# Mutating an antibody Fv against a Streptomyces SMI1/KNR4 family protein

The target was an SMI1/KNR4 family protein from Streptomyces, possibly a single domain of it.

Target sequence: MDGFELKYGFPPGDNQALLVEDGQRAVAALTDSSPVATDLVTFYRSIHEVVLADVGNGYWIDSVDGVLVMLAEYGPVHVGEDLDGLVIGSDGGGWSYVVATDGTVWRTQTATWDEHDLDLVADDLRLLLELLEHSVTRFIATGEPGFV

The site combined hydrophobic strand residues, acidic loops and a helical face. The binder was an antibody Fv with a heavy chain (HC) and a light chain (LC).

Starting sequences: VH: DVQLQESGPSLVKPSQTLSLTCSVTGDSVRRHIWSWIRKFPGNRLEYMGYVYNSRHIYYNPSLKSRISITRDTSKNQYYLDLNSVTTEDTATYYCANLKFDYWGQGTLVTVSA VL: DIVLTQSPATLSVTPGNSVSLSCRASQSVDEALHWYQQKSHESPRLLIKYADDLESGIPSRFRGRGRGTRFRLSINSVETEDFGMYFCQQRFEEPKTFGGGTKLEIK

Modelled complex:
């Protein structure tokens, strides 16, 4: 759990990680609805959502309810023939972020969610969170975004 | 659960292409992203790149003009081709998944006249 | 490329004693640094992810710490099975790079 938590110290504005003490109900809803990477289960046990509206162009990691709304509306994202994922968030540049069942993190701008429009952005969710934390730190220091 | 096995020649002449195969058992090659790593004499490790499919490939810039990583889902295998080898390409070559929690046993390839 | 410098190159230790291995990065890799063990005639084995997260099945005598550019791997009460090579690896940006290794050998 500890390795995925975002730290306090967000820059001024509408930026926060909303924590939960017990995310077991949300995690159960998620795992009952779709195959899901272990790292994503661990994340939602402690974190409800992340909002960084005023860091660069903005970054969002949705609540489980938001993830499930996207899943219900559009189905899973097909990264490859046997590799599917869930949309977990977005950024202000128009990208949606997808965590695949193997734990890799992808992004896409298309509403179709097919594999030809996907880019691999991080080996796993932990690296995505490290890159996000780095972007927050650089934005505080310089005012510039640095997310993948 | 997942097992990886390298195969190919143990000796390659300079200027030739080094070609290796990684055979994957215990899971489908389609379900993971696959890498090649090599260890030089003297224990220096170099990450060579990865493949998922023809659209999602990464090559280390140090090798970019010489390297090709491909896969064949019908054979459950993926491949390394390294062109124009020199004696400096002598190394033990490993296949591994993207996260490096599964490794093959490694195969020593010597580049010698 | 991010260069990782490991020290010492060789570390001799009597079993039962504790040791600490160093890895320095040429620029910040935040916490995205992993540690691997490689024994003679074996493939590398993942020990620690993200500076301090012990891989499943690895004994608790292994401990990592660090952030940014300075990292350490500690082994409390070294056992005979621990001798071999130890490598750090950064995964913060491509290409992924490895340190030059530390050889842990019996004193």
């Amino acid at each position: 759990m500890d390795g995925f938590e975002l730290k306090y110290g967000f820059p001024p504005g509408d930026n926060q990680a909303l924590l939960v003490e017990d995310g077991q109900r949300a995690v159960a809803a998620l795992t009952d609805s779709s195959p899901v990477a272990t790292d994503l289960v661990t994340f939602y046990r402690s974190i409800h959502e992340v909002v960084l509206a005023d860091v660069g162009n903005g970054y969002w990691i949705d609540s489980v309810d938001g993830v499930l709304v996207m899943l219900a509306e559009y189905g899973p994202v097909h990264v490859g023939e046997d590799l599917d994922g869930l949309v977990i968030g977005s950024d202000g540049g128009g990208w949606s972020y997808v965590v695949a069942t193997d734990g890799t993190v992808w992004r896409t701008q298309t509403a179709t969610w097919d594999e030809h429009d996907l880019d691999l952005v991080a080996d796993d969710l932990r690296l995505l969170l490290e890159l996000l934390e780095h972007s927050v730190t650089r934005f505080i220091a310089t005012g510039e975004p640095g997310f993948v | 659960d997942v097992q990886l096995q390298e195969s190919g020649p143990s000796l390659v002449k300079p200027s030739q292409t080094l070609s290796l195969t990684c055979s994957v058992t215990g899971d489908s090659v389609r379900r993971h992203i696959w890498s090649w790593i090599r260890k030089f004499p003297g224990n220096r490790l170099e990450y060579m790149g990865y493949v998922y499919n023809s659209r999602h490939i990464y090559y280390n810039p140090s090798l970019k003009s010489r390297i090709s990583i491909t896969r064949d889902t019908s054979k459950n295998q993926y491949y390394l081709d390294l062109n124009s080898v020199t004696t400096e390409d002598t190394a033990t070559y490993y296949c591994a998944n993207l996260k490096f929690d599964y490794w093959g046993q490694g195969t020593l390839v010597t580049v010698s006249a | 490329d991010i260069v990782l410098t490991q020290s010492p190159a060789t570390l001799s230790v009597t079993p039962g004693n504790s040791v600490s291995l160093s890895c320095r990065a040429s620029q910040s890799v935040d916490e995205a640094l992993h540690w691997y063990q490689q024994k003679s005639h074996e493939s590398p084995r993942l020990l620690i992810k993200y500076a301090d997260d012990l891989e499943s099945g690895i004994p608790s005598r292994f401990r990592g710490r660090g952030r940014g550019t300075r990292f350490r791997l500690s082994i409390n009460s070294v056992e005979t099975e621990d001798f071999g090579m130890y490598f750090c690896q950064q995964r913060f940006e491509e290409p992924k790079t490895f340190g030059g290794g530390t050889k842990l050998e019996i004193k």

Initially, the HC covered target Leu83, Trp106 and Leu120, while the LC lay along the target from Asp123 to His134. Binder residues are marked HC or LC, and unmarked residues belong to the target. Numbering is sequential along each chain and follows no antibody scheme. All structures and binding changes were computational predictions, not experimental observations.

## 1. HC Y52S

HC Y52S sent computed binding sharply down. In CDR-H2, HC Tyr52 had rested against Gly80 and Leu83, and with serine the complex could not be placed reliably. The small side chain probably left that surface uncovered.

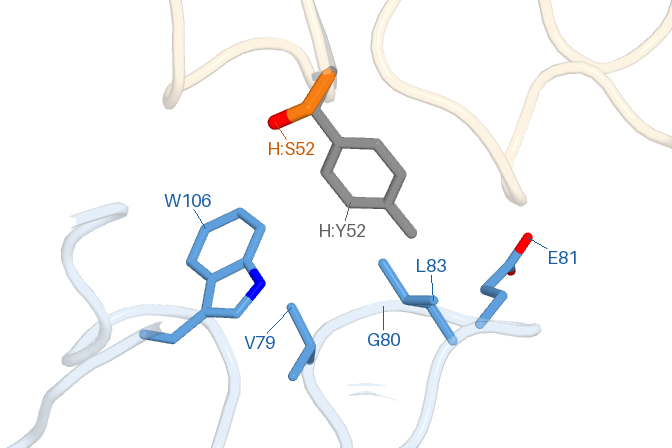
HC Y52S overlaid on the parent pose, with the old side chain gray, the new one orange, and target residues including Gly80, Leu83 and Trp106 blue. In every panel, a dashed line is a polar contact in that particular model; the description keeps to bonds found in a majority of the models.

## 2. HC S54D

HC S54D was predicted to be very harmful. This CDR-H2 serine had no persistent target contact, and the variant gave no dependable pose, so contacts did not explain the loss. Added negative charge may have suited the acidic target poorly.

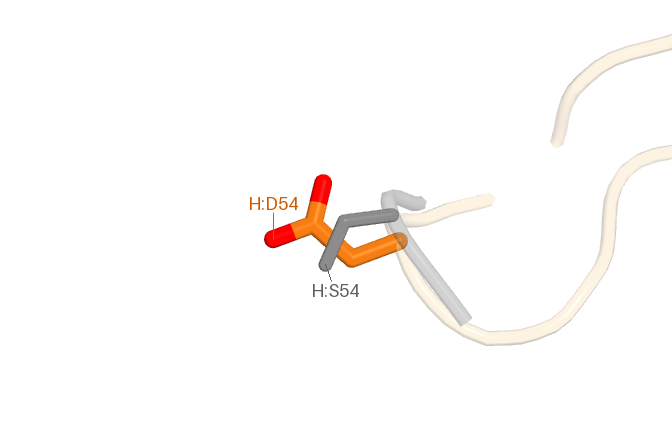
HC S54D overlaid on the parent pose, with no target residue near enough to draw.

## 3. HC I33V + HC Y52W

With HC I33V + HC Y52W, computed binding fell steeply. HC Ile33 in CDR-H1 had touched Trp106 and Leu120, and HC Tyr52 had covered Gly80 and Leu83. The new binding mode was uncertain. Tryptophan may have been too bulky, but neither mutation was tested alone.

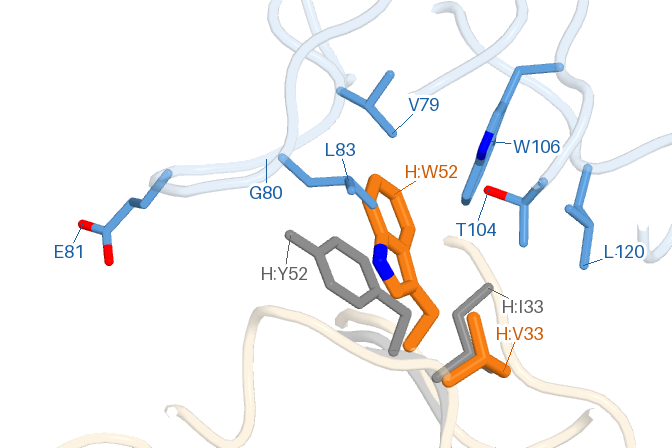
HC I33V + HC Y52W overlaid on the parent pose near target Gly80, Leu83, Trp106 and Leu120.

## 4. HC I33V + HC H56N

With HC I33V + HC H56N, computed binding went up. HC Val33 kept Trp106 but no longer reached Leu120. In CDR-H2, HC Asn56 retained the histidine's packing on Trp106 and its hydrogen bond to the Leu118 backbone, and also bonded to the Leu120 backbone. Nearby, HC Tyr52 gained contact with Trp106, and HC Arg55 with Asp117 and the Leu118 backbone.

An amide can both donate and accept hydrogen bonds, which plausibly suited this exposed backbone, although the gain belonged to the pair. This variant became the parent sequence.

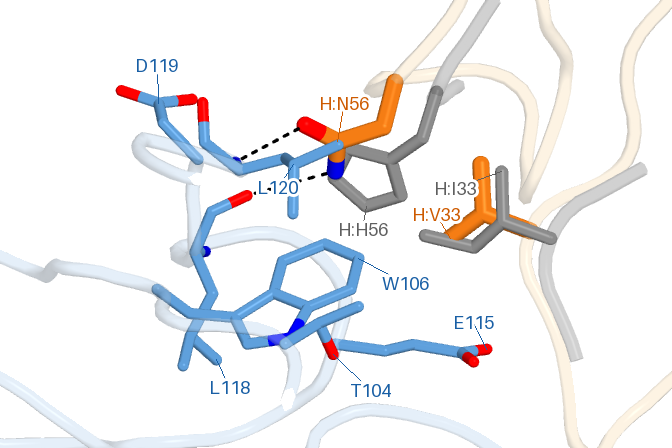
HC I33V + HC H56N beside target Trp106, Leu118 and Leu120.

## 5. HC V33M + LC V29N

HC V33M + LC V29N was predicted to be harmful. Methionine reached Thr104 as well as Trp106, while LC position 29 in CDR-L1 only grazed Glu130 with either side chain. HC Arg30 gained a salt bridge to Glu81, but HC Tyr52 lost Leu83 and LC Arg67 lost a hydrogen bond to Tyr8. The longer methionine may have displaced a neighbor, or asparagine may have unsettled its loop.

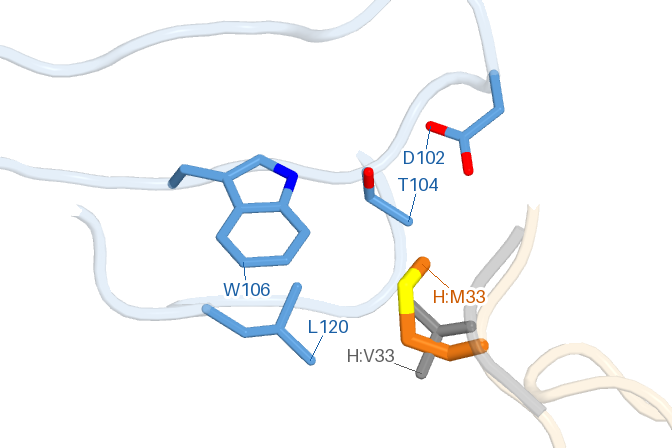
HC V33M beside target Thr104, Trp106 and Leu120.

## 6. HC Y52S

Repeated on the new parent sequence, HC Y52S again drove computed binding far down. The tyrosine had by now spanned Val79, Gly80, Leu83 and Trp106, and no trustworthy pose emerged without it. The inherited mutations apparently had not made the ring dispensable.

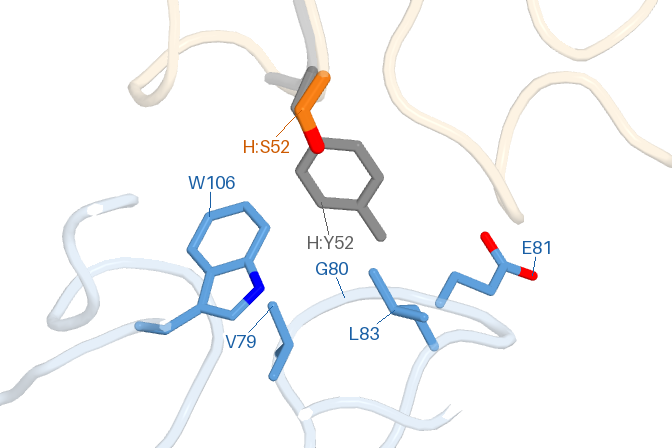
HC Y52S overlaid on the parent pose near target Val79, Gly80, Leu83 and Trp106.

## 7. HC R30S + HC Y52D

A large drop in computed binding followed HC R30S + HC Y52D. HC Arg30 in CDR-H1 had lain against Glu81 and formed a salt bridge with Asp82. The variant's placement was uncertain. Removing that positive charge and bringing a carboxylate to the tyrosine's hydrophobic patch could both have contributed.

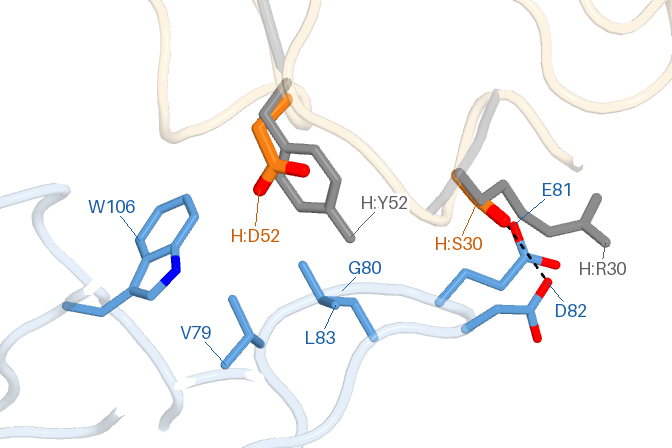
HC R30S + HC Y52D near target Glu81, Asp82, Leu83 and Trp106.

## 8. HC Y52K

HC Y52K was predicted to be strongly harmful. Lysine still touched Val79, Leu83 and Trp106 but missed Gly80. Although HC Arg30 gained a salt bridge to Glu81, HC Arg55 lost its Asp117 packing, its Leu118 backbone hydrogen bond and its Asp119 salt bridge. A flexible chain seemed unable to seat CDR-H2 as the flat ring had.

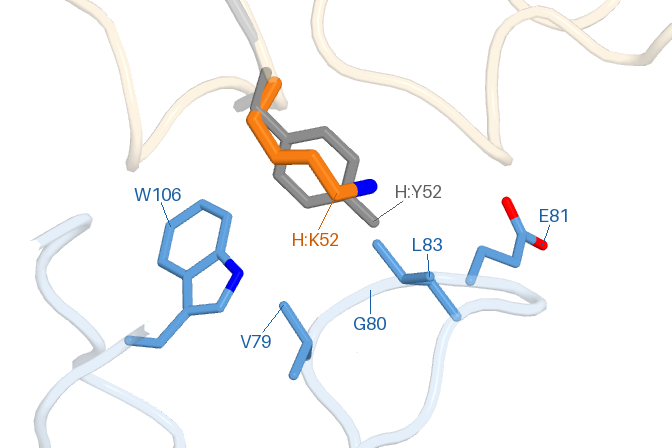
HC Y52K beside target Val79, Leu83 and Trp106.

## 9. HC L98Y + LC A32Q

Computed binding went far down with HC L98Y + LC A32Q. HC Leu98 in CDR-H3 had leaned on Asp123, and the backbone of LC Ala32 in CDR-L1 had hydrogen-bonded to Glu130. No clear arrangement was predicted for the variant. Both replacements were larger, so crowding at either position was possible.

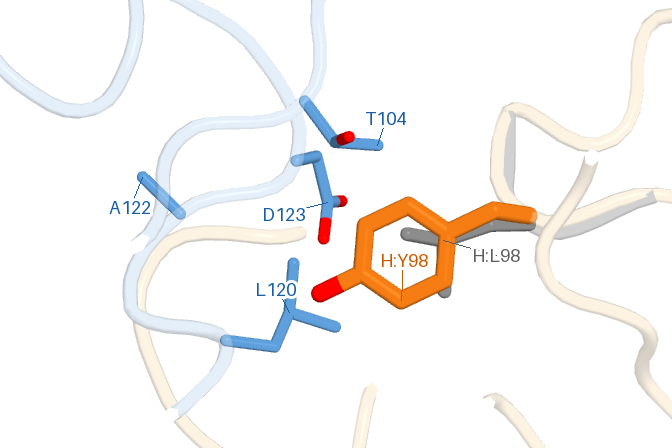
HC L98Y overlaid on the parent pose near target Thr104, Leu120 and Asp123.

## 10. HC Y50W + LC Y50R

The pair HC Y50W + LC Y50R was predicted to be very harmful. HC Tyr50 in CDR-H2 had contacted Leu120. LC Tyr50 in CDR-L2 had nestled among Asp124, Arg126, Leu127 and Glu130, hydrogen-bonding to Asp124 and the Leu127 backbone. The variant lacked a reliable pose, and the effects of the mutations could not be separated.

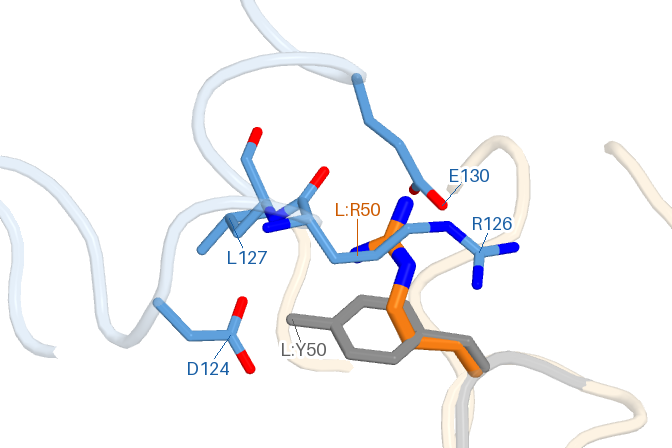
LC Y50R overlaid on the parent pose near target Asp124, Arg126, Leu127 and Glu130.

## 11. HC Y50I

HC Y50I brought computed binding down sharply. The tyrosine's contact with Leu120 gave way to an uncertain interface. Hydrophobicity alone seemed insufficient here, perhaps because the shorter, branched isoleucine could not reproduce the ring's reach and shape.

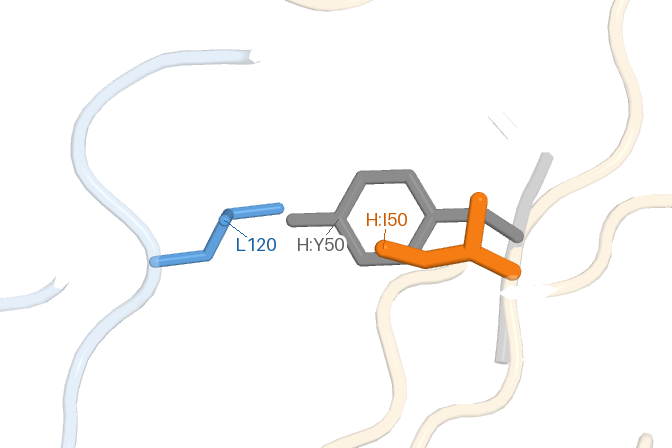
HC Y50I near target Leu120.

## 12. LC A32H

For LC A32H, the predicted effect was severely harmful. Histidine pressed against Arg126 and Leu127, but the alanine's backbone hydrogen bond to Glu130 disappeared. HC Arg55 also lost its bonds to the His116 and Leu118 backbones. Extra bulk may have shifted the whole Fv, which would account for losses on the other chain.

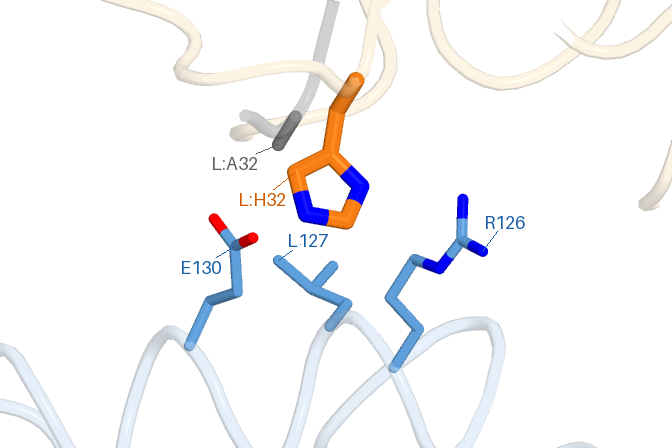
LC A32H beside target Arg126, Leu127 and Glu130.

## 13. LC Y50D

Computed binding plunged with LC Y50D. The mutation removed the ring and hydroxyl that had engaged Asp124 and the adjoining helix, and no convincing pose remained. Aspartate was probably too short to replace them and may have been repelled by Asp124 and Glu130.

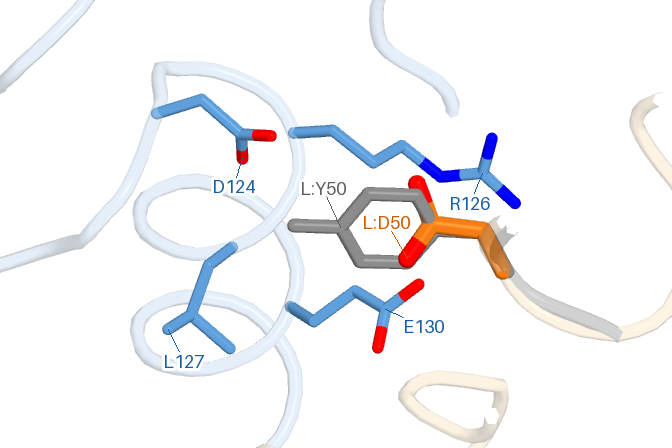
LC Y50D overlaid on the parent pose near target Asp124, Arg126, Leu127 and Glu130.

## 14. LC D30Y

LC D30Y was predicted to be helpful. In CDR-L1, LC Asp30 had sat close to the similarly charged Glu130 and Glu133. Tyrosine instead packed along both glutamates and His134, and hydrogen-bonded to that histidine. Relief of repulsion and the added packing probably outweighed the loss of the bond between LC Arg67 and Tyr8. The mutation was carried into the parent sequence.

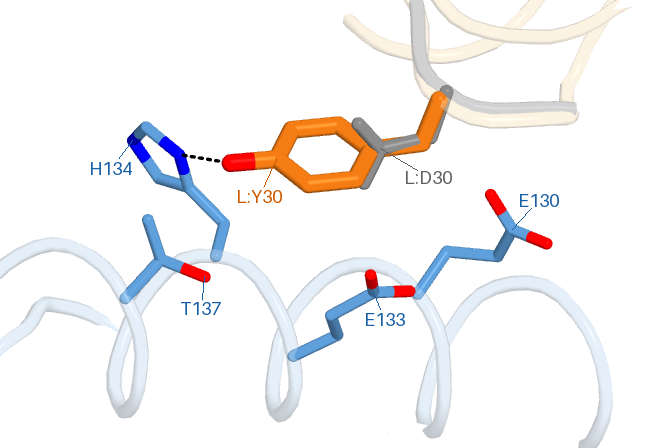
LC D30Y beside target Glu130, Glu133, His134 and Thr137.

## 15. HC N56F

HC N56F took computed binding steeply down. Phenylalanine contacted Trp106 and Leu118 but could not make the asparagine's hydrogen bonds to the Leu118 and Leu120 backbones. HC Arg55 gained a bond to the Glu115 backbone while losing its interactions with Asp117, Leu118 and Asp119. Nonpolar packing appeared a poor substitute for this polar network.

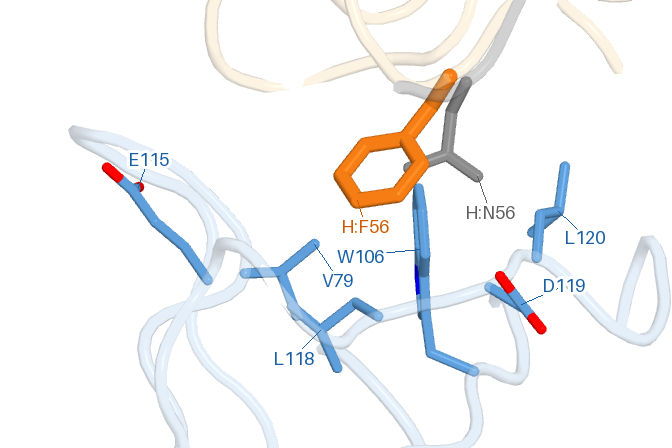
HC N56F beside target Trp106, Leu118 and Leu120.

## 16. HC N56Y

HC N56Y was also predicted to be highly harmful. Tyrosine lay against Trp106 and Leu118 and bonded to the Glu115 backbone, giving up the asparagine's hydrogen bonds. HC Val33 lost Trp106, and HC Arg55 lost Asp117 and its Leu118 backbone bond. As with phenylalanine, a large ring seemed to disturb its neighbors.

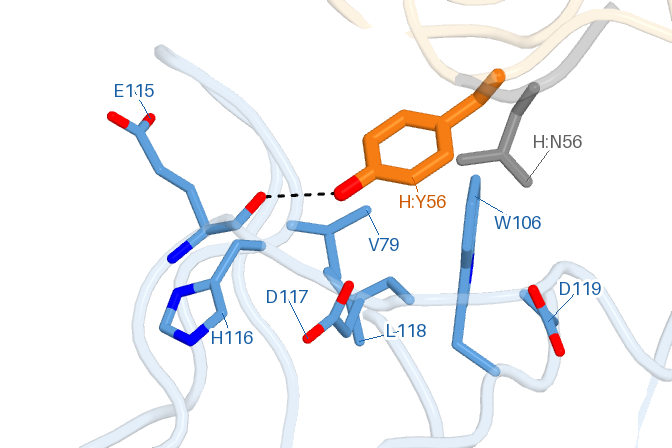
HC N56Y beside target Trp106, Glu115 and Leu118.

## The final design and what the predictions favored

The best design carried HC I33V + HC H56N + LC D30Y. Its computed binding was far above that of the start, and its interface was predicted with confidence.

Final sequences: VH: DVQLQESGPSLVKPSQTLSLTCSVTGDSVRRHVWSWIRKFPGNRLEYMGYVYNSRNIYYNPSLKSRISITRDTSKNQYYLDLNSVTTEDTATYYCANLKFDYWGQGTLVTVSA VL: DIVLTQSPATLSVTPGNSVSLSCRASQSVYEALHWYQQKSHESPRLLIKYADDLESGIPSRFRGRGRGTRFRLSINSVETEDFGMYFCQQRFEEPKTFGGGTKLEIK

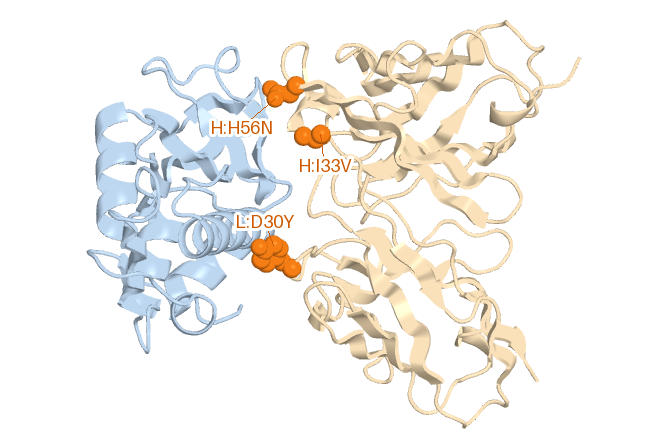
The whole final complex, with the target pale blue, the binder pale orange and the mutated side chains as orange spheres.

Over the hydrophobic patch of Leu83, Trp106 and Leu120, the predictions favored tyrosines at HC 50 and 52. They also favored a compact valine at HC 33 together with asparagine at HC 56, whose amide could pair with the target backbone. Along the helix, they favored tyrosines at LC 30 and 50, each combining packing with hydrogen bonding, and a small residue at LC 32.

Positive side chains met the target's acids in the final model: HC Arg30 at Glu81 and Asp82, HC Arg55 at Asp119, LC Arg91 and LC Lys96 at Asp123, and LC Arg67 at Glu133. None was mutated alone, so their value remained an inference.

The predictions argued against replacing the interface tyrosines, placing large rings at HC 56, adding bulk at LC 32, or having aspartate at HC 54, LC 30 or LC 50. New packing was favored where it left the hydrogen bonds to the target backbone intact.